The target was a transcriptional regulator of the XRE family, a group of helix-turn-helix DNA-binding proteins.

Target sequence: MSTIILMEPRRAADCGQQLKFIAEALNLRQIDLAHVYQIDRQDLGKAYHGQKMIPARCVHAHMLLLELAHRRVTSQEVA

The binder was an antibody Fv, starting from this design: VH: QVQLVQSGAEVKKPGASVKVSCKAFGYTFTDFLMHWVRQAPGQGLEWVGWIFPEYGISNYAQKFQGRVTMTRDTSISTAYMELSRLRSDDTAVYYCARIGDDNDGFAIWGQGTMVTVSS VL: DIQMTQSPSSVSASVGDRVTIACRASESVYKDLNWYQQRPGKAPQLLIYAASSLESGVPSRFSGSGSGTDFTLTINSLQPEDFATYYCQQLQGVPSTFGGGTKLEIK

Here is the predicted structure of the unmutated complex.
């Protein structure tokens, strides 16, 4: 069972894993993430693939989405 | 089948507010962003903003910042757009729209709500 | 914001004609470009996504091409139902923006 980091990411690779987890758990596509984070589609794609960090201004929203994604997954596992 | 059904036409005076509703059918309302697009008579399409129903967060085009508010009621699968301090150039058809299941285009549109602002 | 410029703003054509409509972006949008058809009094309908992919149910006489900044929509063998207004939309930048439209009228 894979463990996802639920803390603020310090490395681009961890940020990318978190974005993929958010996308899958919340049924969001990269275009939706680009809208939510208010960043260009190319920059979102780079972050999604672990090539760069999300901008610092996006970290609060990112951590909220990560918590929401985690709660959804753990709720499904308990049930 | 997936469908968006909007509230009826509105006639308003300058300075008033209008609230347009968009009820979603045939899909999980909270799984998709809801976009709002308007079209003045004889003019093109203008993006107004979006709301993410699951989280209740939204973002607006700069032109509408401070005058538009997007909300939702997830218990009835309905999104709302409220525009305040109406001017005659806000006269338009207002659409809600959602991306398609297999692509990023706006494949699903409401029927539109005509908002007329006149003295 | 990324500006989308459509040309021509209107075109007159006959049934059976071939029509080409252009859309230009102020900066690269890669292939993140959609085309919509809007008939009078109706909501827009998606025709083309990702510059060249046909939406389900769209006739094969419609085709899209281009990447970067220059895009075209081509309608082969124009039919009576194709007289409408056509819009492009970019999805690369935030906010997403539409072209000004091209009205296709019967000659």
């Amino acid at each position: 069972m894979s463990t996802i980091i639920l803390m603020e990411p310090r490395r681009a690779a961890d940020c990318g894993q978190q974005l993929k987890f958010i996308a899958e758990a919340l049924n969001l596509r990269q275009i939706d993430l680009a809208h939510v984070y208010q960043i260009d589609r190319q920059d979102l794609g780079k972050a999604y693939h672990g090539q760069k960090m999300i901008p610092a201004r996006c970290v609060h929203a990112h951590m909220l989405l990560l918590e929401l994604a985690h709660r959804r997954v753990t709720s499904q596992e308990v049930a | 089948q997936v469908q968006l059904v909007q509230s009826g036409a509105e006639v308003k005076k300058p300075g008033a507010s209008v609230k347009v509703s968009c009820k979603a059918f045939g899909y999980t309302f909270t799984d998709f962003l809801m976009h709002w697009v308007r079209q003045a008579p004889g003019q093109g399409l203008e993006w107004v903003g979006w709301i993410f129903p699951e989280y209740g967060i939204s973002n607006y085009a700069q032109k509408f910042q401070g005058r538009v508010t997007m909300t939702r009621d997830t218990s009835i699968s309905t999104a709302y757009m409220e525009l305040s301090r109406l001017r005659s150039d806000d006269t338009a058809v207002y659409y809600c729209a959602r991306i398609g299941d297999d692509n990023d285009g706006f494949a699903i549109w409401g029927q539109g709500t005509m908002v007329t602002v006149s003295s | 914001d990324i500006q989308m410029t459509q040309s021509p703003s209107s075109v007159s054509a006959s049934v059976g004609d071939r029509v080409t409509i252009a859309c230009r972006a102020s900066e690269s949008v890669y292939k993140d470009l959609n085309w919509y058809q809007q008939r009078p009094g109706k909501a827009p309908q998606l025709l083309i996504y990702a510059a060249s992919s046909l939406e389900s149910g769209v006739p094969s006489r419609f085709s899209g091409s281009g990447s970067g900044t220059d895009f075209t929509l081509t309608i082969n063998s124009l039919q009576p139902e194709d007289f409408a207004t056509y819009y492009c939309q970019q999805l690369q930048g935030v906010p997403s923006t539409f072209g000004g439209g091209t009205k296709l009228e019967i000659k």

The site combined a nonpolar patch (L26, L28, V36, L65 and L68) with polar residues such as N27, D32 and H35 and the arginines R29, R41 and R72. Target residues carry no prefix here, while H: and L: mark the antibody's heavy and light chains, each numbered sequentially. All structures were computed, and the changes in binding estimated from them have not been tested by experiment. Each trial was compared with the best design so far, called the reference.

## Trial 1: H:D104

H:D104->S weakened predicted binding. In the starting design, this CDR-H3 aspartate formed salt bridges with R29 and R41 and lay against I31. The variant could not be placed reliably, but a small, neutral serine probably suited these arginines less well.

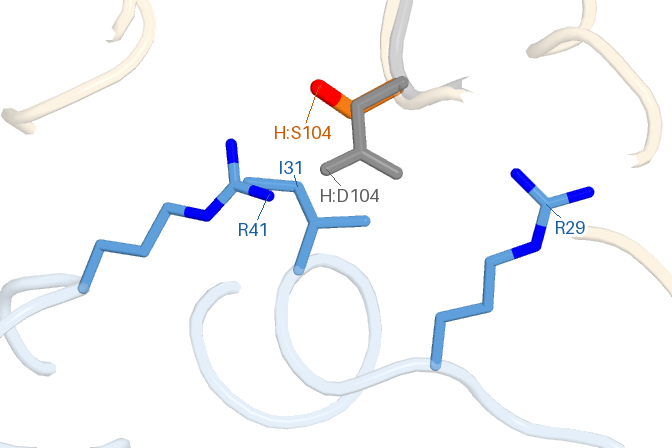
H:D104->S overlaid on the reference pose, with the old side chain in gray, the new one in orange and target residues R29, I31 and R41 in blue. Only one of the repeated predictions is pictured each time, with dashes for its possible hydrogen bonds; some don't hold up in repeat predictions, and the text doesn't count them.

## Trial 2: H:D104 and L:Y30

With H:D104->Y + L:Y30->F, the modelled interface deteriorated. The first edit removed the same negative charge and added bulk, while the second took the hydroxyl from a CDR-L1 ring resting on Q42. No dependable pose emerged, and although the lost charge was again a suspect, neither edit was isolated.

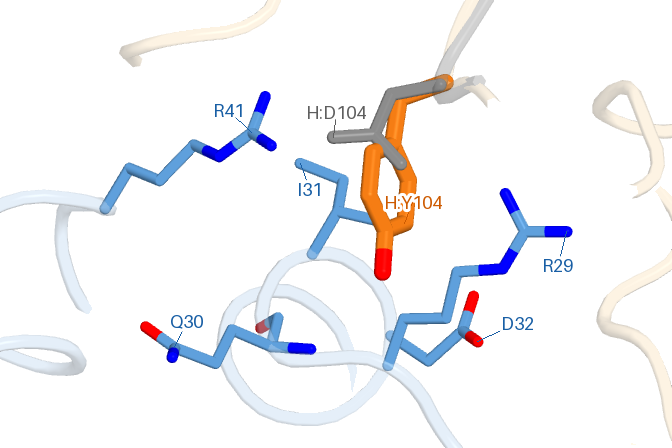
H:D104->Y overlaid on the reference pose, near R29, I31 and R41.

## Trial 3: H:Y55 and L:G93

Predicted binding was weaker after H:Y55->K + L:G93->N. The CDR-H2 tyrosine had packed against L68, a nonpolar partner ill suited to a charged lysine. The CDR-L3 glycine had only grazed D40, though replacing glycine can strain a loop. The variant's position was too uncertain to tell which mattered.

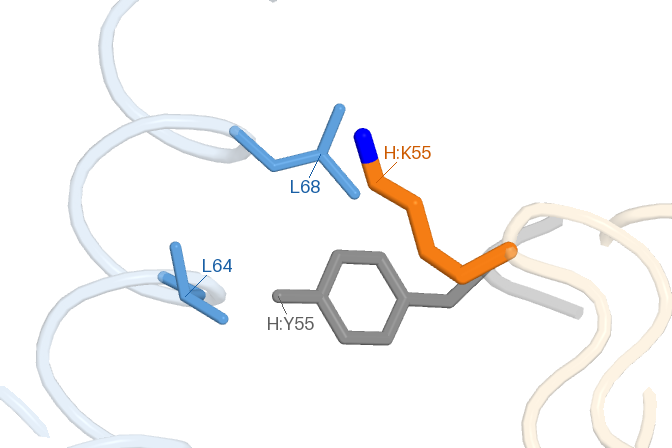
H:Y55->K superimposed on the reference pose, beside L64 and L68.

## Trial 4: H:I99

The modelled interface deteriorated with H:I99->S. This CDR-H3 isoleucine had leaned on R29, and arginine offers a hydrocarbon stem for packing as well as a charge. Serine may have been too short and polar for that role, though its contacts could not be established.

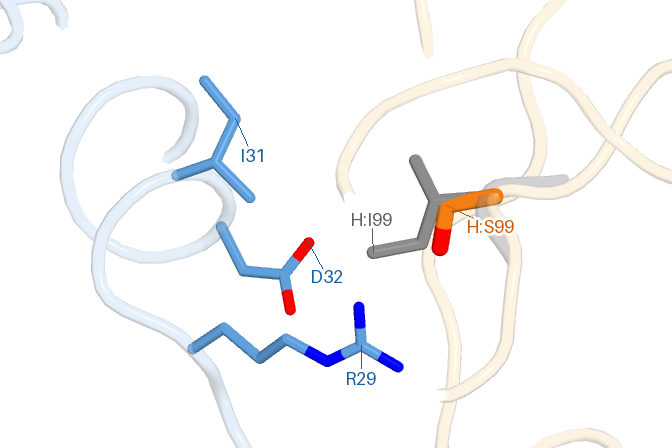
H:I99->S laid onto the reference pose, with R29, I31 and D32.

## Trial 5: H:L33

H:L33->P gave weaker predicted binding. The CDR-H1 leucine had rested against D32. Proline has less reach, restricts the backbone and lacks an amide hydrogen, any of which might explain why the variant found no convincing pose. The starting design remained the reference.

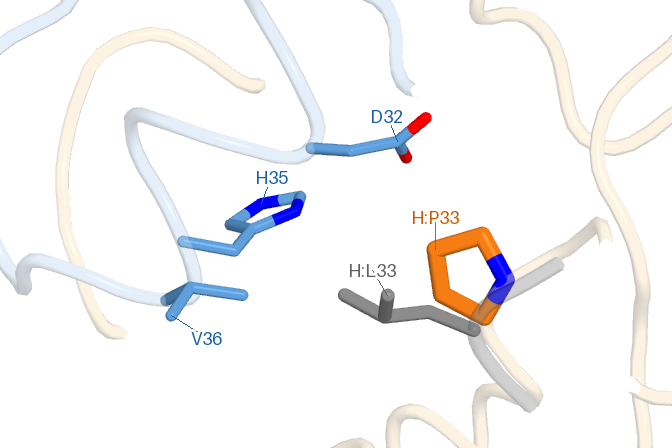
H:L33->P overlaid on the reference pose, near D32, H35 and V36.

## Trial 6: H:E54

H:E54->L made predicted binding far stronger. In CDR-H2, the glutamate's salt bridge with R72 gave way to leucine packing against L68. An exposed salt bridge often yields little because water already satisfies both charges, so covering the nonpolar patch was probably worth more. The edit was carried forward.

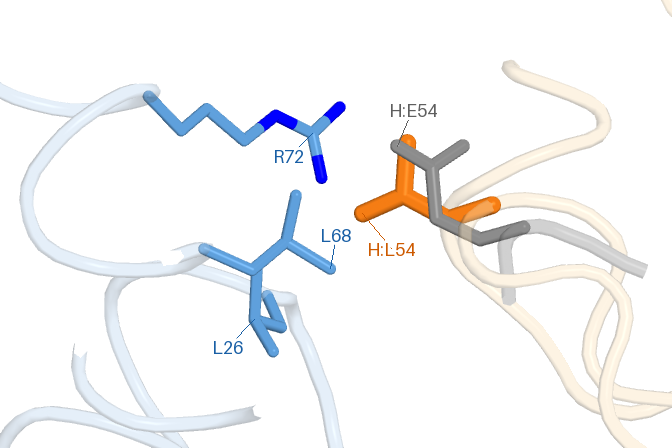
H:E54->L with target residues L26, L68 and R72.

## Trial 7: H:F52 and H:D104

After H:F52->W + H:D104->Y, the modelled interface deteriorated sharply. The CDR-H2 phenylalanine had covered L26 and L28, and the aspartate had paired with R29 and R41. The new contacts were unresolved. Earlier trials cast suspicion on losing the aspartate, but this pair alone could not settle the matter.

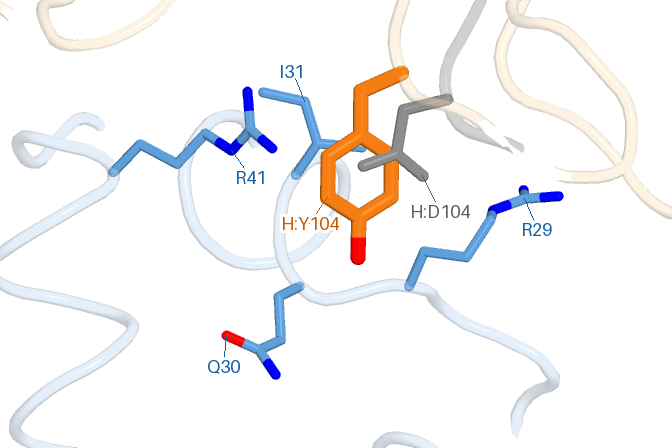
H:D104->Y among R29, Q30, I31 and R41.

## Trial 8: H:F32

H:F32->V left predicted binding about the same. The CDR-H1 ring had only brushed N27 and R29, and valine made no lasting contact, so there was apparently little to lose. The reference kept its phenylalanine.

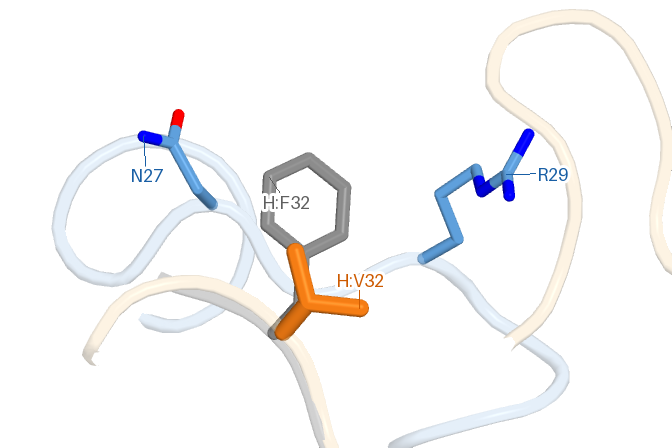
H:F32->V near N27 and R29.

## Trial 9: L:L91

Predicted binding became weaker with L:L91->S. The CDR-L3 leucine had lightly touched I31 and R41, whereas serine just reached R41. Elsewhere, H:D31 gained a hydrogen bond to N27. These contacts did not readily explain the result, although leucine may have helped support the neighbouring loops.

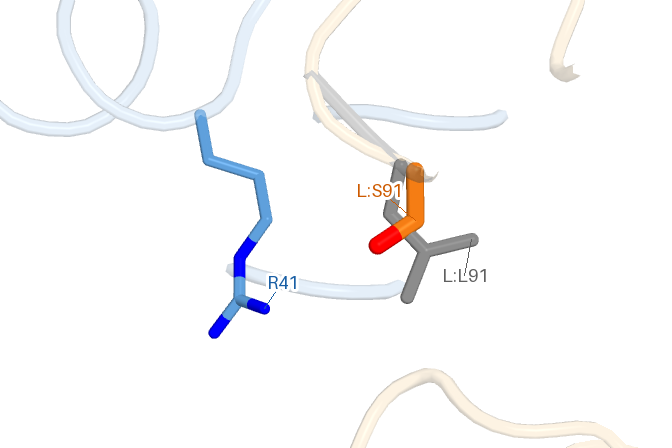
L:L91->S beside R41, with the reference binder laid onto the new pose.

## Trial 10: H:G100 and L:L91

H:G100->L + L:L91->Y made predicted binding far weaker. The CDR-H3 glycine had made a backbone hydrogen bond to R29, and the leucine had sat at the edge of I31 and R41. Both edits added bulk, so crowding was plausible, but there was no trustworthy pose to confirm it.

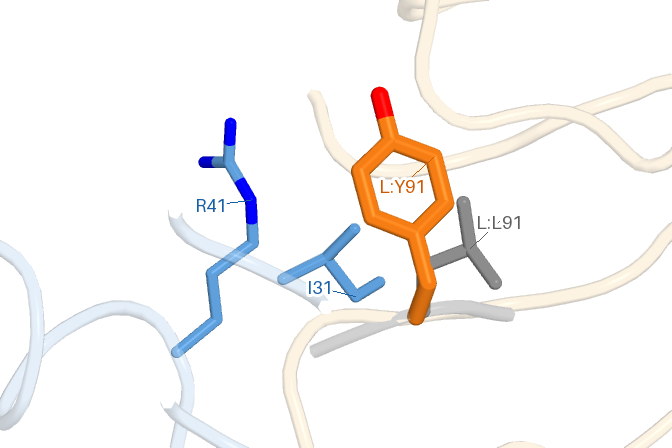
L:L91->Y with I31 and R41.

## Trial 11: H:F52

With H:F52->W alone, the modelled interface improved. Tryptophan kept the packing on L26 and L28 and extended it to V36 and L65, suggesting that the larger ring covered the nonpolar patch more fully. H:Y55 also reached L26, and H:D31 gained a hydrogen bond to N27.

The salt bridges from H:D31 to R72 and from H:D104 to R29 were lost, apparently at a tolerable cost. The edit joined H:E54->L in the reference, and the result pointed to H:D104->Y as the likely problem in trial 7.

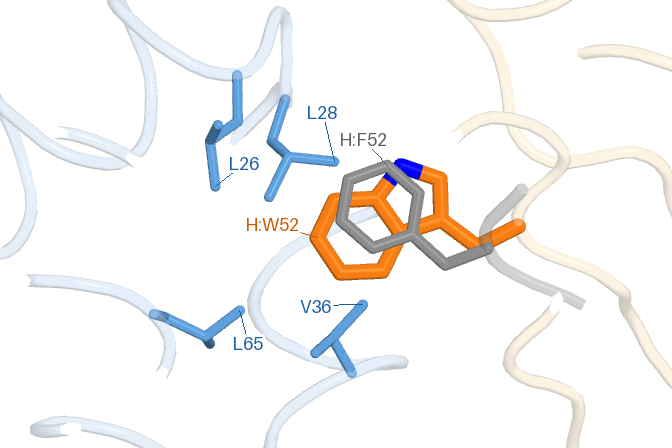
H:F52->W with L26, L28, V36 and L65.

## Trial 12: H:L54 and H:I99

H:L54->I + H:I99->L caused the modelled interface to deteriorate greatly. H:L54 by now packed against R72, which isoleucine scarcely reached, while leucine at H:99 still lay on R29. H:H35 lost its packing on the target's H35, although H:D104 regained its bridge to R29 and L:L91 settled against I31. Since both edits merely moved a side-chain branch, shape seemed to matter at one position or both.

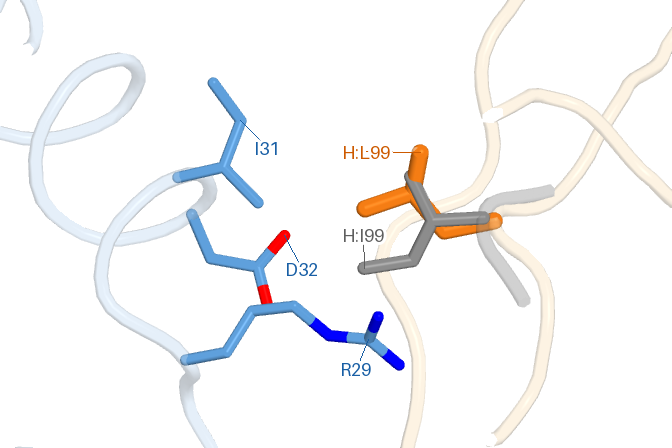
H:I99->L near R29, I31 and D32.

## Trial 13: L:L91 and L:V94

Predicted binding was much weaker with L:L91->S + L:V94->I. Both CDR-L3 residues had made only glancing contacts, the leucine with I31 and R41 and the valine with A34, I39 and D40. The variant had no well-defined placement. Serine had already been unfavorable alone, but the share due to isoleucine remained unknown.

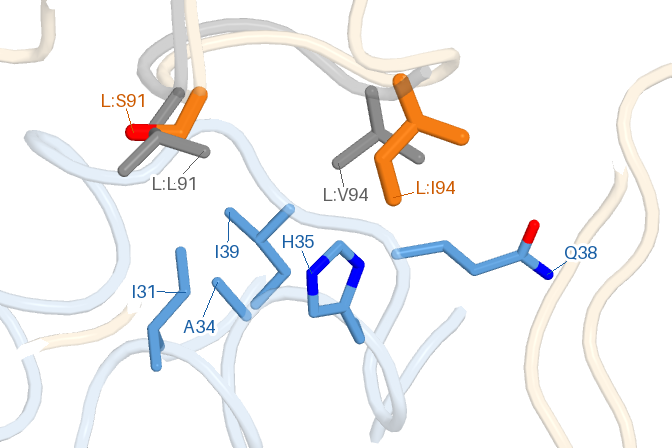
L:L91->S + L:V94->I overlaid on the reference pose, near I31, A34, Q38 and I39.

## Trial 14: H:F32 and L:S96

H:F32->W + L:S96->L strengthened predicted binding. The phenylalanine had come to pack on R29, and tryptophan kept that contact with a broader ring, a type of surface that suits arginine. In CDR-L3, leucine reached H35 where serine had made no consistent contact. L:L91 also gained packing on I31, while H:N59 lost its hydrogen bond to Q38. Either edit could have supplied the benefit, and both were kept.

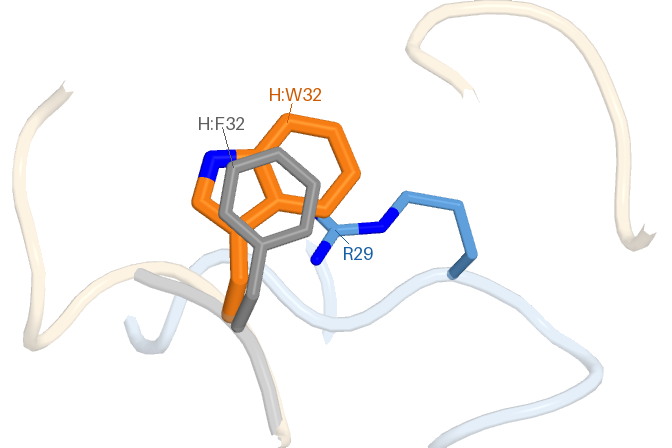
H:F32->W beside R29.

## Trial 15: H:D31 and L:P95

The modelled interface improved with H:D31->N + L:P95->V. In CDR-H1, asparagine preserved the hydrogen bond and packing with N27 and the backbone hydrogen bond to R29, giving up a salt bridge to R72 that had reappeared in the reference.

Neither proline nor valine at L:95 held a contact with the target, but neighbouring L:V94 gained packing on Q38 and I39, perhaps because the loop could adjust. Both edits were carried forward, with their contributions unseparated.

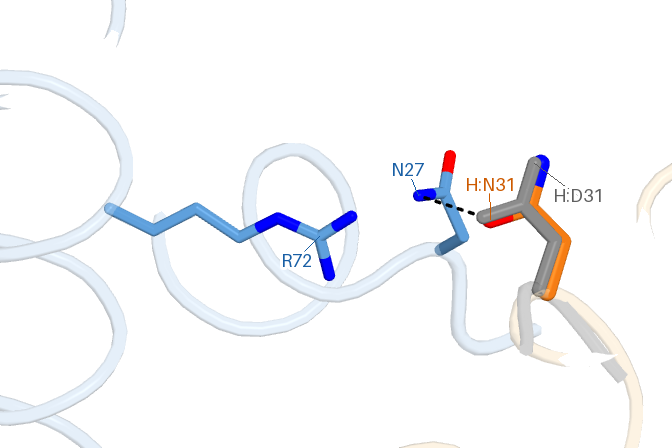
H:D31->N with N27 and R72.

## Trial 16: H:W52

H:W52->I left predicted binding far weaker. Tryptophan had spanned L26, L28, V36 and L65. The variant could not be positioned with any certainty, but a short, branched side chain presumably could not cover that breadth, however nonpolar it was.

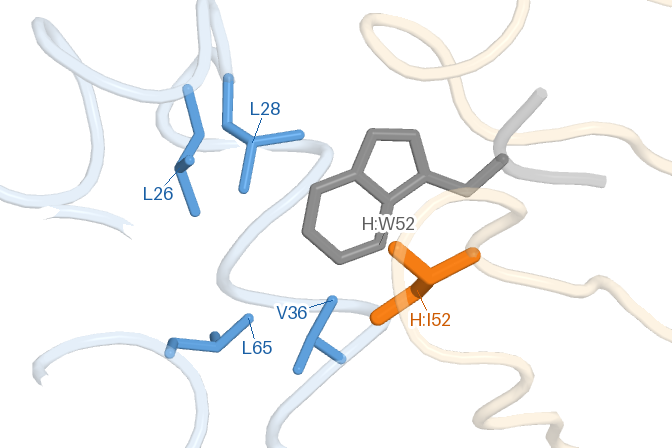
H:W52->I with L26, L28, V36 and L65.

## Trial 17: H:N31 and L:L91

With H:N31->T + L:L91->W, the modelled interface deteriorated markedly. Threonine retained the contacts with N27 but lost the backbone hydrogen bond to R29, while tryptophan lay against I31 as leucine had. Packing of H:L54 on R72 and of H:I99 on R29 also disappeared, suggesting a wider shift that could not be assigned to either edit. Neither was kept.

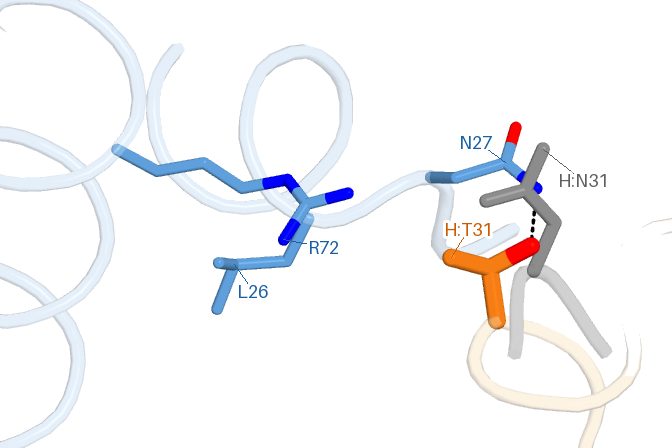
H:N31->T near L26, N27 and R72.

## The best design and what the predictions favored

The best design came from trial 15 and carried H:D31->N + H:F32->W + H:F52->W + H:E54->L + L:P95->V + L:S96->L. Its interface was modelled with confidence, and its predicted binding was far stronger than that of the starting design.

Final sequence: VH: QVQLVQSGAEVKKPGASVKVSCKAFGYTFTNWLMHWVRQAPGQGLEWVGWIWPLYGISNYAQKFQGRVTMTRDTSISTAYMELSRLRSDDTAVYYCARIGDDNDGFAIWGQGTMVTVSS VL: DIQMTQSPSSVSASVGDRVTIACRASESVYKDLNWYQQRPGKAPQLLIYAASSLESGVPSRFSGSGSGTDFTLTINSLQPEDFATYYCQQLQGVVLTFGGGTKLEIK

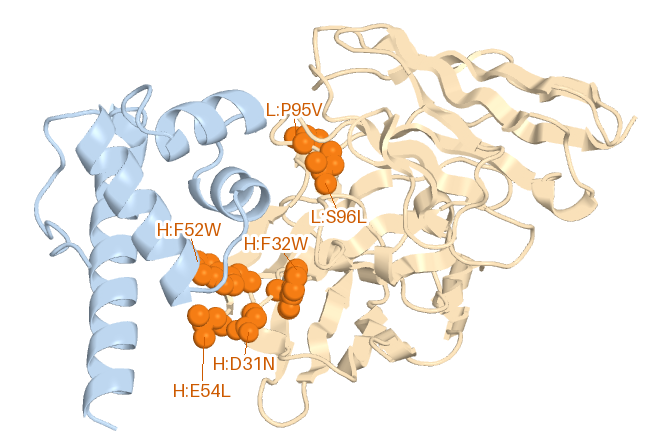
The final complex, with the target in pale blue, the binder in pale orange and side chains that differ from the start as orange spheres.

The predictions favored broad coverage of the nonpolar patch by CDR-H2, with tryptophan at H:52 and leucine at H:54, each supported by a single edit, alongside H:Y55 on L26 and L68. Near the arginines they favored aspartate at H:104, paired with R41, and isoleucine at H:99 against R29. Leucine suited H:33, against D32 and H35, and L:91, against I31.

Support for H:N31 at N27, H:W32 on R29, L:L96 on H35 and L:V95 came only from paired edits. H:H35, H:W50 and L:Q92 also carried contacts but were never varied.

The predictions argued against serine at H:99, H:104 or L:91, proline at H:33 and isoleucine at H:52. Less directly, they discouraged tyrosine at H:104 and aromatic rings at L:91. Salt bridges to R72 and R29 appeared dispensable, and the favored binder combined well-fitted nonpolar packing with a negative charge facing R41.